# Mutating an antibody against a Streptomyces PASTA domain-containing protein

The target is a PASTA domain-containing protein from Streptomyces, possibly just one domain of it. The site of interest combines a short helical stretch, neighbouring strands and loops.

Target sequence: MRTRTTAIVTAGLLLTTLTACGSSDKEDTKVDTPKPPAYTVANKKEKTKTGSADLVIPNATVAGAKAAIQDYAKTIDGLLNYSITVVRSNADKTYVCRGEWVKDEQAAEIYTGGRITSDTWPALDMNCPDPKGS

The starting binder is an antibody Fv: VH: QVQLVQSGAEVKKPGASVKVSCKASGYTFTSHGMHWVRQAPGQGLEWMGRIFPDIGLTKYAPRLQDRVTMTRDTSTSTVYMELSSLRSEDTAVYYCARKVQRGGVGKYVWGQGTTVTVSS VL: DVVMTQSPLSLPVTLGQPASISCKSSQSLVTWSGSNVLNWFQQRPGQSPRRLIYKASNRFSGVPDRFSGSGSGTDFTLKISRVEAEDVGVYYCMQNYQGPPTFGQGTRLEIK

A model of the two together, with the target as the first chain:
């Protein structure tokens, strides 16, 4: 994605608004994700093919946790499988969300027994327990 | 573009074996499996198994696992499906199919099919 | 193995009329992330199958918008809003989530 906002303002020499037939080129690979909340990476462990890390977000919401996992996953390089867990503190073992990242179909078979499937790779499968105290 | 070209039609007697080849050409991600699916005359599709060509890892349909073997030759980008102890019910068109992804949503590319006829 | 059950198995339709095909799975097809791993394939006479719908409701590239998929969990539906002559063929649902991939029995769509 080049620049998604330039068309709005800088197309001023052109009065841009009309090109945004929203469906504007639905072929783009990805829409923007919300900006993640600030997070601290903890307990990061990486081996030759696998890794894991915790993302600490003191007042995490489920939506924020998902955004943080997606943001962190962009940094994964040279690995096949990665576990990303969002917690509100290092002392609290209750996680908000856990993401399991796999590079490709073969990695998904090897590391998840085929539980994770996707039409696009890498894939990121998330489980976000309901944090109800009832 | 990925293309899958299969070997030609076969006529076999009951009790024989058949080995069907599927040659891949064009750009492919090595991480996707090559699947085999068959279709008997007037019947639906039946998944037979899958091989990851890079590492040779196979998974077979439980109903066929005693009779099916899938192998590959990485130097020729070819996979093989062998079905032994043939019966008349094995008469079918046999397809290979592979998922191809270049970003975005992957698609399946299918071979042209190989007709195997088992008759006494 | 996950059993996929389609209905009807034979579907005669008048040109221009809607068509609807049901697919039920013996196990839930919902992933951890909430996606439904359910595909619909079309096989025209004499041709290899092609994918129409992935993840239960997403049309694959080049598939006309008269095709739509819906459902979740174990119950899924393929709809054709207005049947055209080129839609003749057999339609299969397929799961590729748990165990070996499995197909429904197929629904033969014919023009009446």
């Amino acid at each position: 994605m080049r620049t998604r906002t330039t068309a709005i303002v800088t197309a001023g020499l052109l009065l841009t608004t009309l090109t945004a037939c929203g469906s504007s080129d639905k072929e783009d690979t990805k829409v923007d994700t919300p900006k993640p909340p600030a997070y601290t990476v903890a307990n990061k462990k990486e081996k030759t093919k696998t890794g894991s890390a915790d993302l600490v977000i003191p007042n995490a919401t489920v939506a924020g946790a998902k955004a943080a996992i997606q943001d962190y996953a962009k940094t994964i390089d040279g690995l096949l499988n990665y576990s990303i867990t969002v917690v509100r503190s290092n002392a609290d073992k209750t996680y908000v969300c856990r993401g399991e990242w796999v590079k490709d179909e073969q990695a998904a078979e090897i590391y998840t027994g085929g539980r994770i499937t996707s039409d696009t790779w890498p894939a990121l499968d998330m489980n976000c327990p309901d944090p109800k105290g009832s | 573009q990925v293309q899958l070209v299969q070997s030609g039609a076969e006529v076999k007697k009951p009790g024989a074996s058949v080995k069907v080849s599927c040659k891949a050409s064009g750009y492919t991600f090595t991480s996707h499996g090559m699947h085999w699916v068959r279709q008997a005359p007037g019947q639906g599709l039946e998944w037979m198994g899958r091989i990851f060509p890079d590492i040779g890892l196979t998974k077979y349909a439980p109903r066929l696992q005693d009779r099916v073997t899938m192998t590959r030759d990485t130097s020729t980008s070819t996979v093989y499906m062998e079905l032994s102890s043939l019966r008349s019910e094995d008469t079918a068109v046999y397809y290979c199919a592979r998922k191809v992804q270049r970003g975005g949503v992957g698609k399946y590319v299918w071979g042209q099919g190989t007709t195997v006829t088992v008759s006494s | 193995d996950v059993v996929m059950t389609q209905s009807p198995l034979s579907l005669p339709v008048t040109l221009g009329q809607p068509a609807s095909i049901s697919c039920k799975s013996s196990q839930s097809l919902v992933t951890w992330s909430g996606s439904n791993v359910l595909n619909w394939f079309q096989q025209r006479p004499g041709q290899s199958p092609r994918r129409l719908i992935y993840k239960a409701s997403n049309r694959f590239s080049g598939v006309p918008d008269r095709f739509s998929g819906s459902g979740s969990g174990t119950d899924f539906t393929l709809k054709i809003s207005r049947v055209e002559a080129e839609d003749v063929g057999v339609y299969y649902c397929m799961q590729n989530y748990q165990g070996p991939p499995t197909f429904g029995q197929g629904t033969r769509l014919e023009i009446k």

Binder residues carry H: for the heavy chain or L: for the light chain, while target residues have no prefix. Numbering is sequential along each chain. Every structure and binding effect here comes from computation rather than experiment.

The starting design has no reliably modelled position on the target. Each trial mutates the best design so far and is compared with it.

## Trial 1: What happens with histidine in place of H:Val105 and lysine in place of L:Ser33?

Prediction: The pair is predicted to weaken binding, so the starting design stays. Neither version settles convincingly on the target, leaving no contacts to explain the difference.

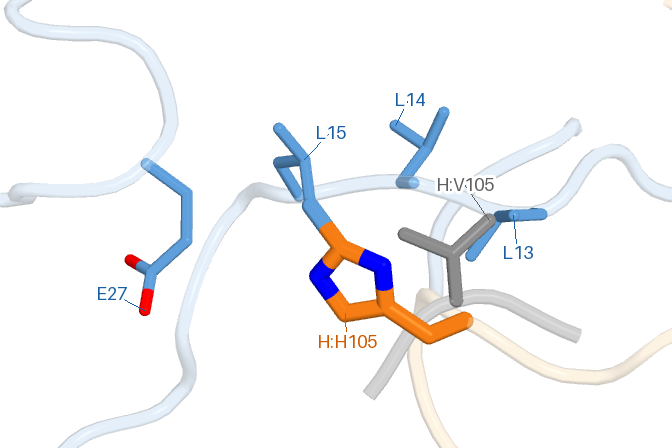
Histidine (orange) in place of H:Val105 (gray), with the old binder overlaid on the new pose near target Leu13, Leu14, Leu15 and Glu27 (blue). Here and below, any dashes link polar atoms that lie close in one sampled model; a bond that most other predictions lack is treated as absent in the text.

## Trial 2: What about asparagine in place of H:Asp54 and leucine in place of L:Pro100?

Prediction: Binding is predicted to strengthen, and both mutations are kept. A defined interface appears, with H:Asn54 in CDR-H2 hydrogen bonding to Gln106, while L:Leu100 makes no lasting contact. A neutral amide may suit this acidic helix better than aspartate, though either mutation could contribute.

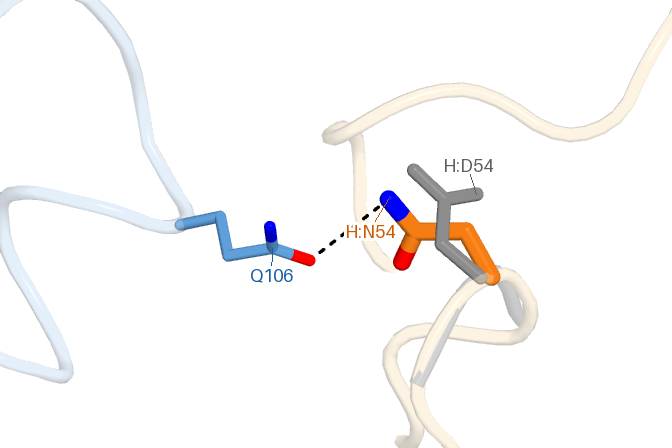
Asparagine in place of H:Asp54, beside target Gln106.

## Trial 3: How do tyrosine in place of H:Gly103 and aspartate in place of L:Ser35 fare?

Prediction: They are predicted to weaken binding and are dropped. Neither the CDR-H3 position nor the CDR-L1 position holds a stable contact before or after, so the interface offers no explanation.

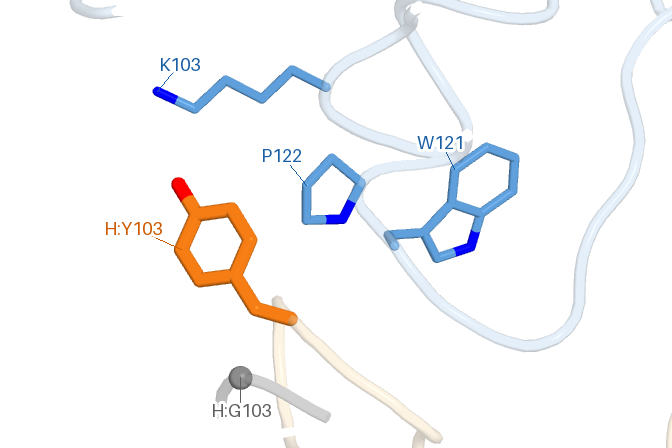
Tyrosine in place of H:Gly103 near target Lys103, Trp121 and Pro122, with the old binder overlaid.

## Trial 4: What follows from histidine in place of H:Phe52 and lysine in place of L:Ser33?

Prediction: Modelled binding weakens, and neither is kept. H:Phe52 in CDR-H2 lies against Glu105, Gln106 and Glu109, whereas histidine meets Glu109 and Ile110 in an altered pose. The smaller, more polar ring may cover the helix less well. L:Ser33 grazes Asp125 and Met126; lysine grazes Leu124 instead.

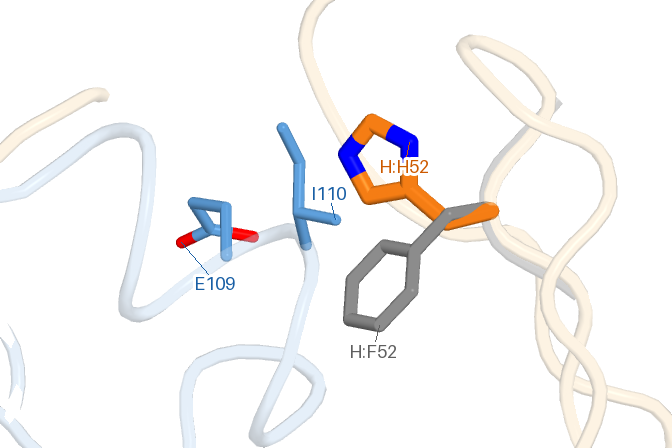
Histidine in place of H:Phe52 near target Glu109 and Ile110, with the old binder overlaid.

## Trial 5: What do isoleucine in place of H:Val105 and alanine in place of H:Gly106 do?

Prediction: Predicted binding is about the same, so neither is adopted. In CDR-H3, isoleucine extends valine's packing from Asp119 to Thr120, and alanine preserves glycine's backbone hydrogen bond with Asp119. H:Gln101 also gains a hydrogen bond to the Trp121 backbone, yet these additions bring no clear advantage.

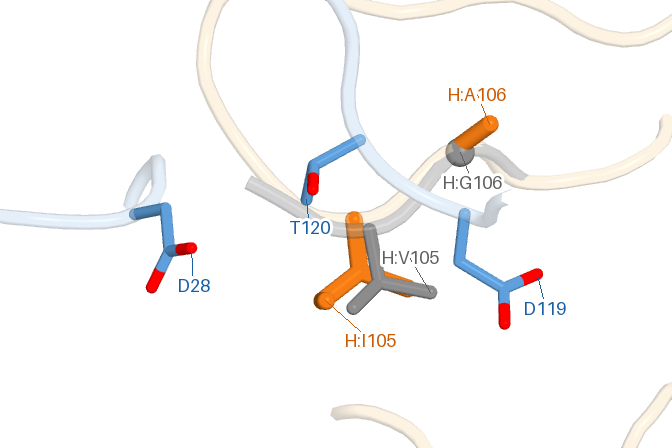
Isoleucine in place of H:Val105 and alanine in place of H:Gly106 near target Asp28, Asp119 and Thr120, with the old binder overlaid.

## Trial 6: What about tryptophan in place of H:His35 and threonine in place of L:Trp32?

Prediction: Binding is expected to hold roughly level, and the pair is set aside. In CDR-L1, threonine trades tryptophan's packing against Asp125 and Asn127 for packing and hydrogen bonds with Asp125 and Met126. H:Trp35 loses histidine's faint touch on Glu105, while contacts form elsewhere with Thr117, Thr120 and Trp121. Gains and losses may cancel.

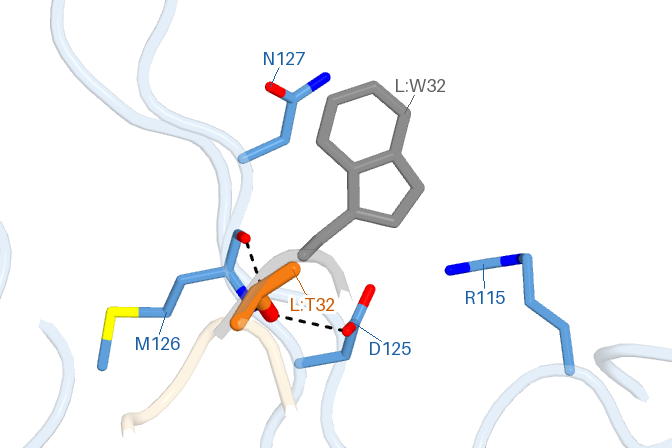
Threonine in place of L:Trp32, with target Arg115, Asp125, Met126 and Asn127.

## Trial 7: What happens with leucine in place of H:Lys99 and glycine in place of L:Gln98?

Prediction: These mutations are predicted to weaken binding sharply and are discarded. H:Lys99 in CDR-H3 donates a hydrogen bond to the Ser118 backbone, which leucine's side chain cannot do. L:Gln98 only skims the loop around Gly114. With both replaced, the antibody has no dependable placement.

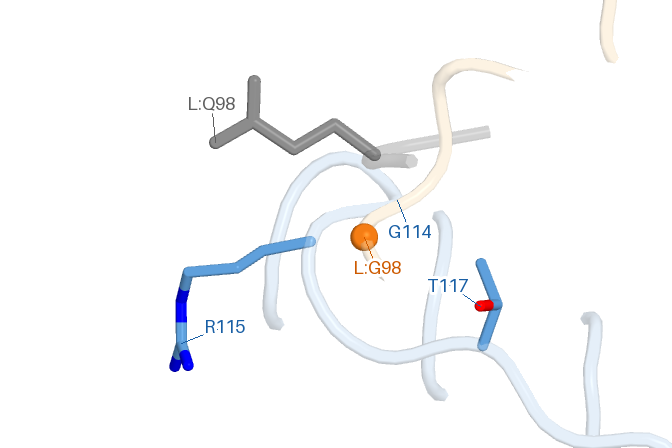
Glycine in place of L:Gln98, with target Gly114, Arg115 and Thr117.

## Trial 8: How do aspartate in place of H:Asn54 and leucine in place of H:Lys99 fare?

Prediction: Much weaker binding is predicted, and both are rejected. The side chains that hydrogen bond to Gln106 and Ser118 are replaced, and the pose becomes uncertain. Two large losses now share H:Leu99, suggesting that the lysine matters, although it is never changed alone.

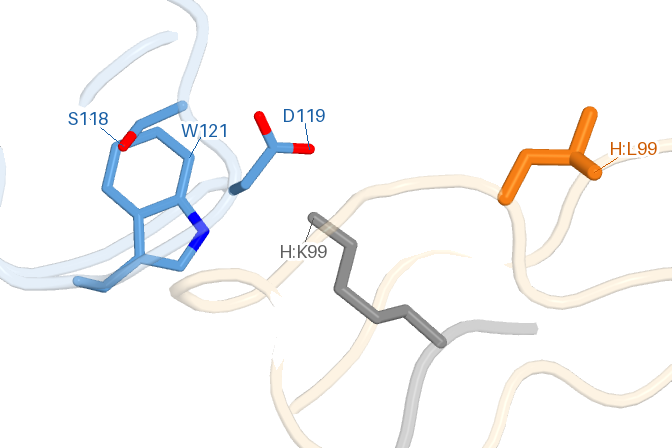
Leucine in place of H:Lys99, laid onto the earlier pose beside target Ser118, Asp119 and Trp121.

## Trial 9: What do methionine in place of H:Tyr27 and tyrosine in place of L:Gln98 do?

Prediction: Together they are predicted to strengthen binding, and both carry forward. Where glutamine skims the target loop, L:Tyr98 in CDR-L3 rests against Gly114 and Arg115, plausibly because its ring offers a broader surface. L:Trp32 also gains packing against Arg98. Neither residue at the mutated CDR-H1 position engages the target steadily.

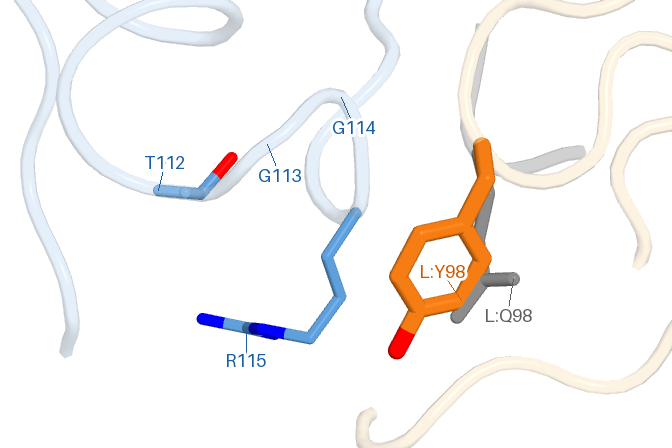
Tyrosine in place of L:Gln98, with target Thr112, Gly113, Gly114 and Arg115.

## Trial 10: What follows from alanine in place of H:Phe52 and arginine in place of H:Val105?

Prediction: Computed binding weakens greatly, and neither is retained. Alanine removes the ring covering Glu105, Gln106 and Glu109, while arginine puts a long, charged chain where valine fits against Asp119 and Thr120. Either could explain why no reliable pose remains.

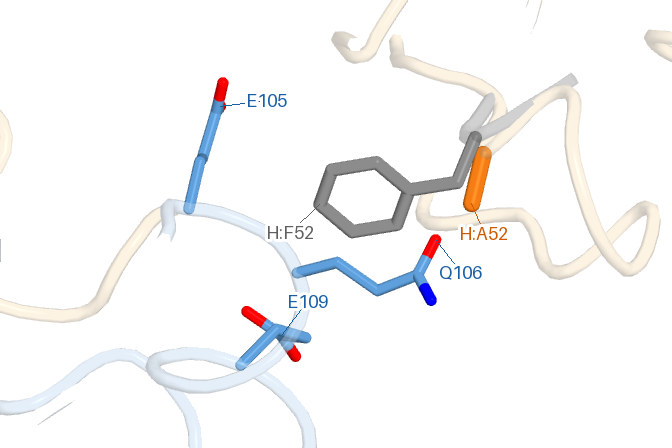
Alanine in place of H:Phe52, laid onto the earlier pose beside target Glu105, Gln106 and Glu109.

## Trial 11: What about leucine in place of H:Ile55 and asparagine in place of H:Gln101?

Prediction: The pair is predicted to weaken binding substantially and is dropped. Leucine preserves isoleucine's packing against Gln106. H:Gln101, however, lies against Thr120 and Trp121 and hydrogen bonds to the latter's backbone, whereas asparagine merely brushes Asp119. The shorter amide probably lacks the reach.

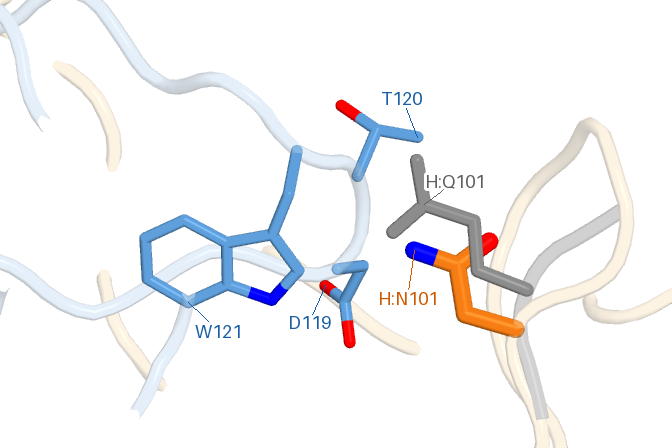
Asparagine in place of H:Gln101, with target Asp119, Thr120 and Trp121.

## Trial 12: What happens with lysine in place of H:Gln101 and glutamine in place of L:Tyr98?

Prediction: Binding is expected to weaken, so the best design so far stands. Lysine loses the Thr120 and Trp121 contacts, and L:Gln98 swaps tyrosine's packing for light touches on Gly114 and Thr117. The H:His32 hydrogen bond to Glu105 and the L:Trp32 contact with Arg98 also disappear, suggesting that the disturbance spreads.

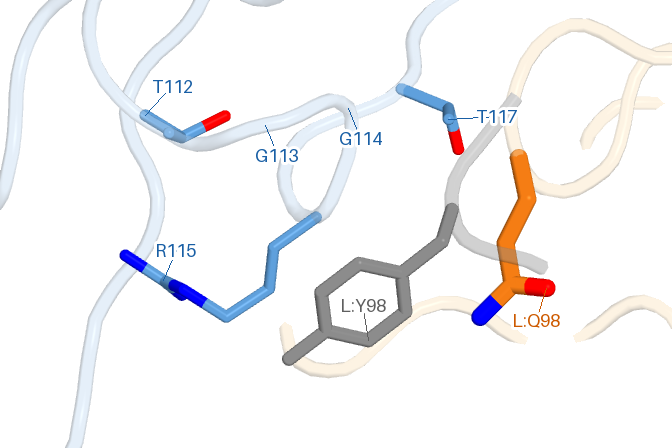
Glutamine in place of L:Tyr98, with target Thr112 through Arg115 and Thr117.

## Trial 13: How do leucine in place of H:Gly104 and phenylalanine in place of L:Lys55 fare?

Prediction: A large drop in binding is predicted, and neither is kept. H:Gly104 in CDR-H3 grazes Asp119 and Thr120, and L:Lys55 in CDR-L2 grazes Asp119; the variant cannot be placed reliably. Bulky hydrophobic groups may crowd this polar loop, or the lost flexibility and charge may matter.

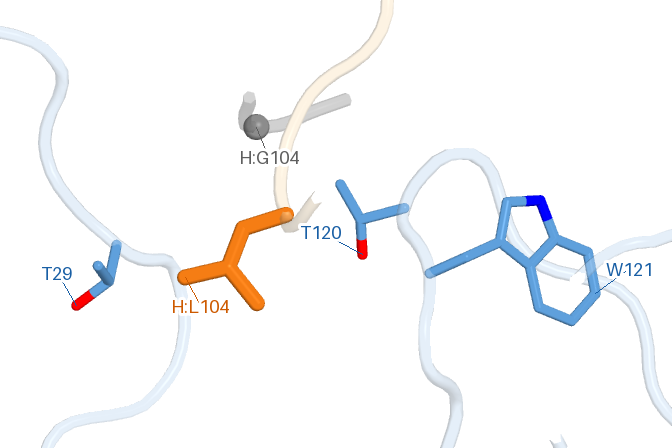
Leucine in place of H:Gly104, with target Thr29, Thr120 and Trp121.

## Trial 14: What do asparagine in place of H:Arg50 and proline in place of H:Asn54 do?

Prediction: These CDR-H2 mutations are predicted to weaken binding severely and are discarded. Asparagine cannot reproduce arginine's salt bridge with Glu109, and proline lacks the amide that bonds to Gln106. No trustworthy pose remains, perhaps because both links to the helix go at once.

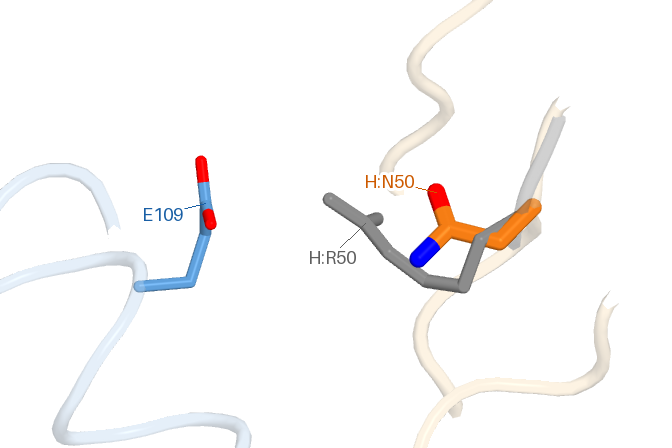
Asparagine in place of H:Arg50, laid onto the earlier pose beside target Glu109.

## Trial 15: What about glutamate in place of H:Arg102 and leucine in place of L:Phe60?

Prediction: Modelled binding strengthens, and both join the best design so far. Neither position, in CDR-H3 and CDR-L2 respectively, has a persistent target contact before or after, but H:Lys99 gains a salt bridge with Asp119. The benefit may be indirect, through a shift in the binder's loops.

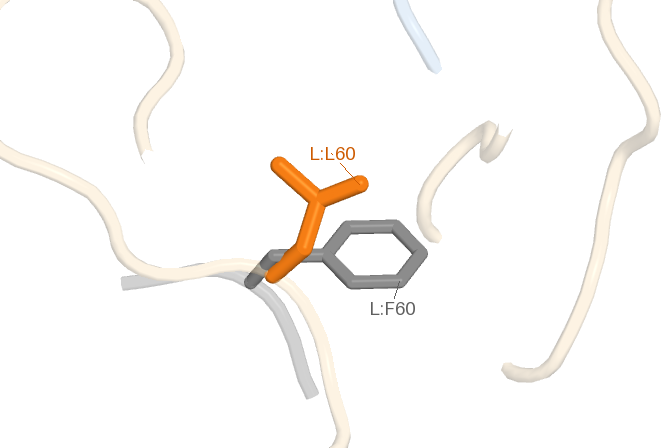
Leucine in place of L:Phe60, with no target residue near enough to show.

## Trial 16: What follows from isoleucine in place of H:Val105 and aspartate in place of L:Ser35?

Prediction: The combination is predicted to strengthen binding and is kept. Isoleucine adds Thr120 to valine's Asp119 contact. Aspartate, replacing a serine with no stable contact, brings a like charge near Asp125, and L:Ser33 loses its packing against Met126. Extra packing may outweigh these costs, but neither mutation brings a gain in its earlier pairing, so the cause is uncertain.

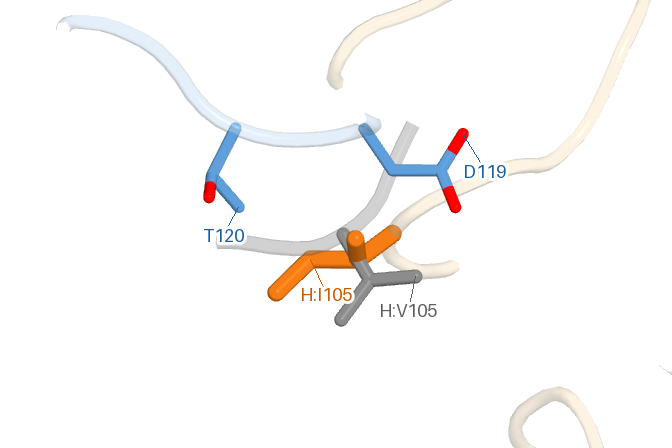
Isoleucine in place of H:Val105, with target Asp119 and Thr120.

## The final design

The design from trial 16 is the best overall and is predicted to bind far more strongly than the start, with a confidently modelled interface. It carries H:Met27, H:Asn54, H:Glu102, H:Ile105, L:Asp35, L:Leu60, L:Tyr98 and L:Leu100.

Final sequence: VH: QVQLVQSGAEVKKPGASVKVSCKASGMTFTSHGMHWVRQAPGQGLEWMGRIFPNIGLTKYAPRLQDRVTMTRDTSTSTVYMELSSLRSEDTAVYYCARKVQEGGIGKYVWGQGTTVTVSS VL: DVVMTQSPLSLPVTLGQPASISCKSSQSLVTWSGDNVLNWFQQRPGQSPRRLIYKASNRLSGVPDRFSGSGSGTDFTLKISRVEAEDVGVYYCMQNYYGLPTFGQGTRLEIK

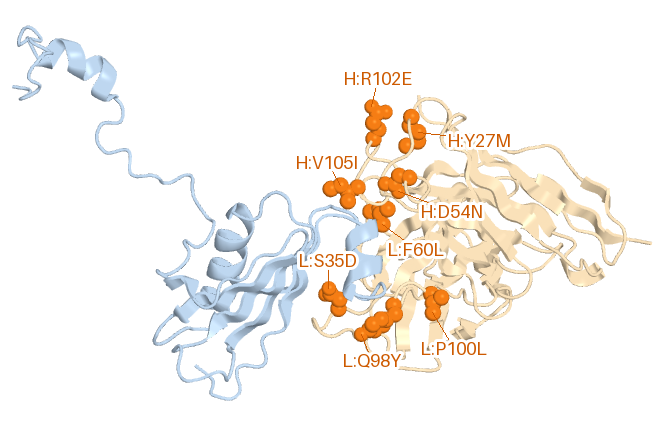
The final complex, with the target pale blue, the binder pale orange and mutated side chains as orange spheres.

## What this target wants from a binder

At the acidic helix, the predictions favor positive charges facing Glu109 (H:Arg50 and H:Lys59), hydrophobic cover from H:Phe52 and H:Ile55, and a neutral amide, H:Asn54, for Gln106. H:His32 and the H:Gly33 backbone add hydrogen bonds to Glu105.

Around Asp119, they favor salt bridges from H:Lys99 and the framework residue L:Arg51, alongside branched hydrophobic packing from H:Ile105. H:Gln101 also looks worth preserving, although it is not among the final design's main contacts. Aromatic rings complete the interface: L:Tyr98 meets Arg115, and L:Trp32 spans the strands, beside the L:Ser33 hydrogen bond to Asp125.

The predictions argue against removing the charges of H:Arg50 or H:Lys99, shrinking H:Phe52, or adding bulk at H:Gly104 and L:Lys55. Because every trial pairs two mutations, each of these single-position preferences remains an inference.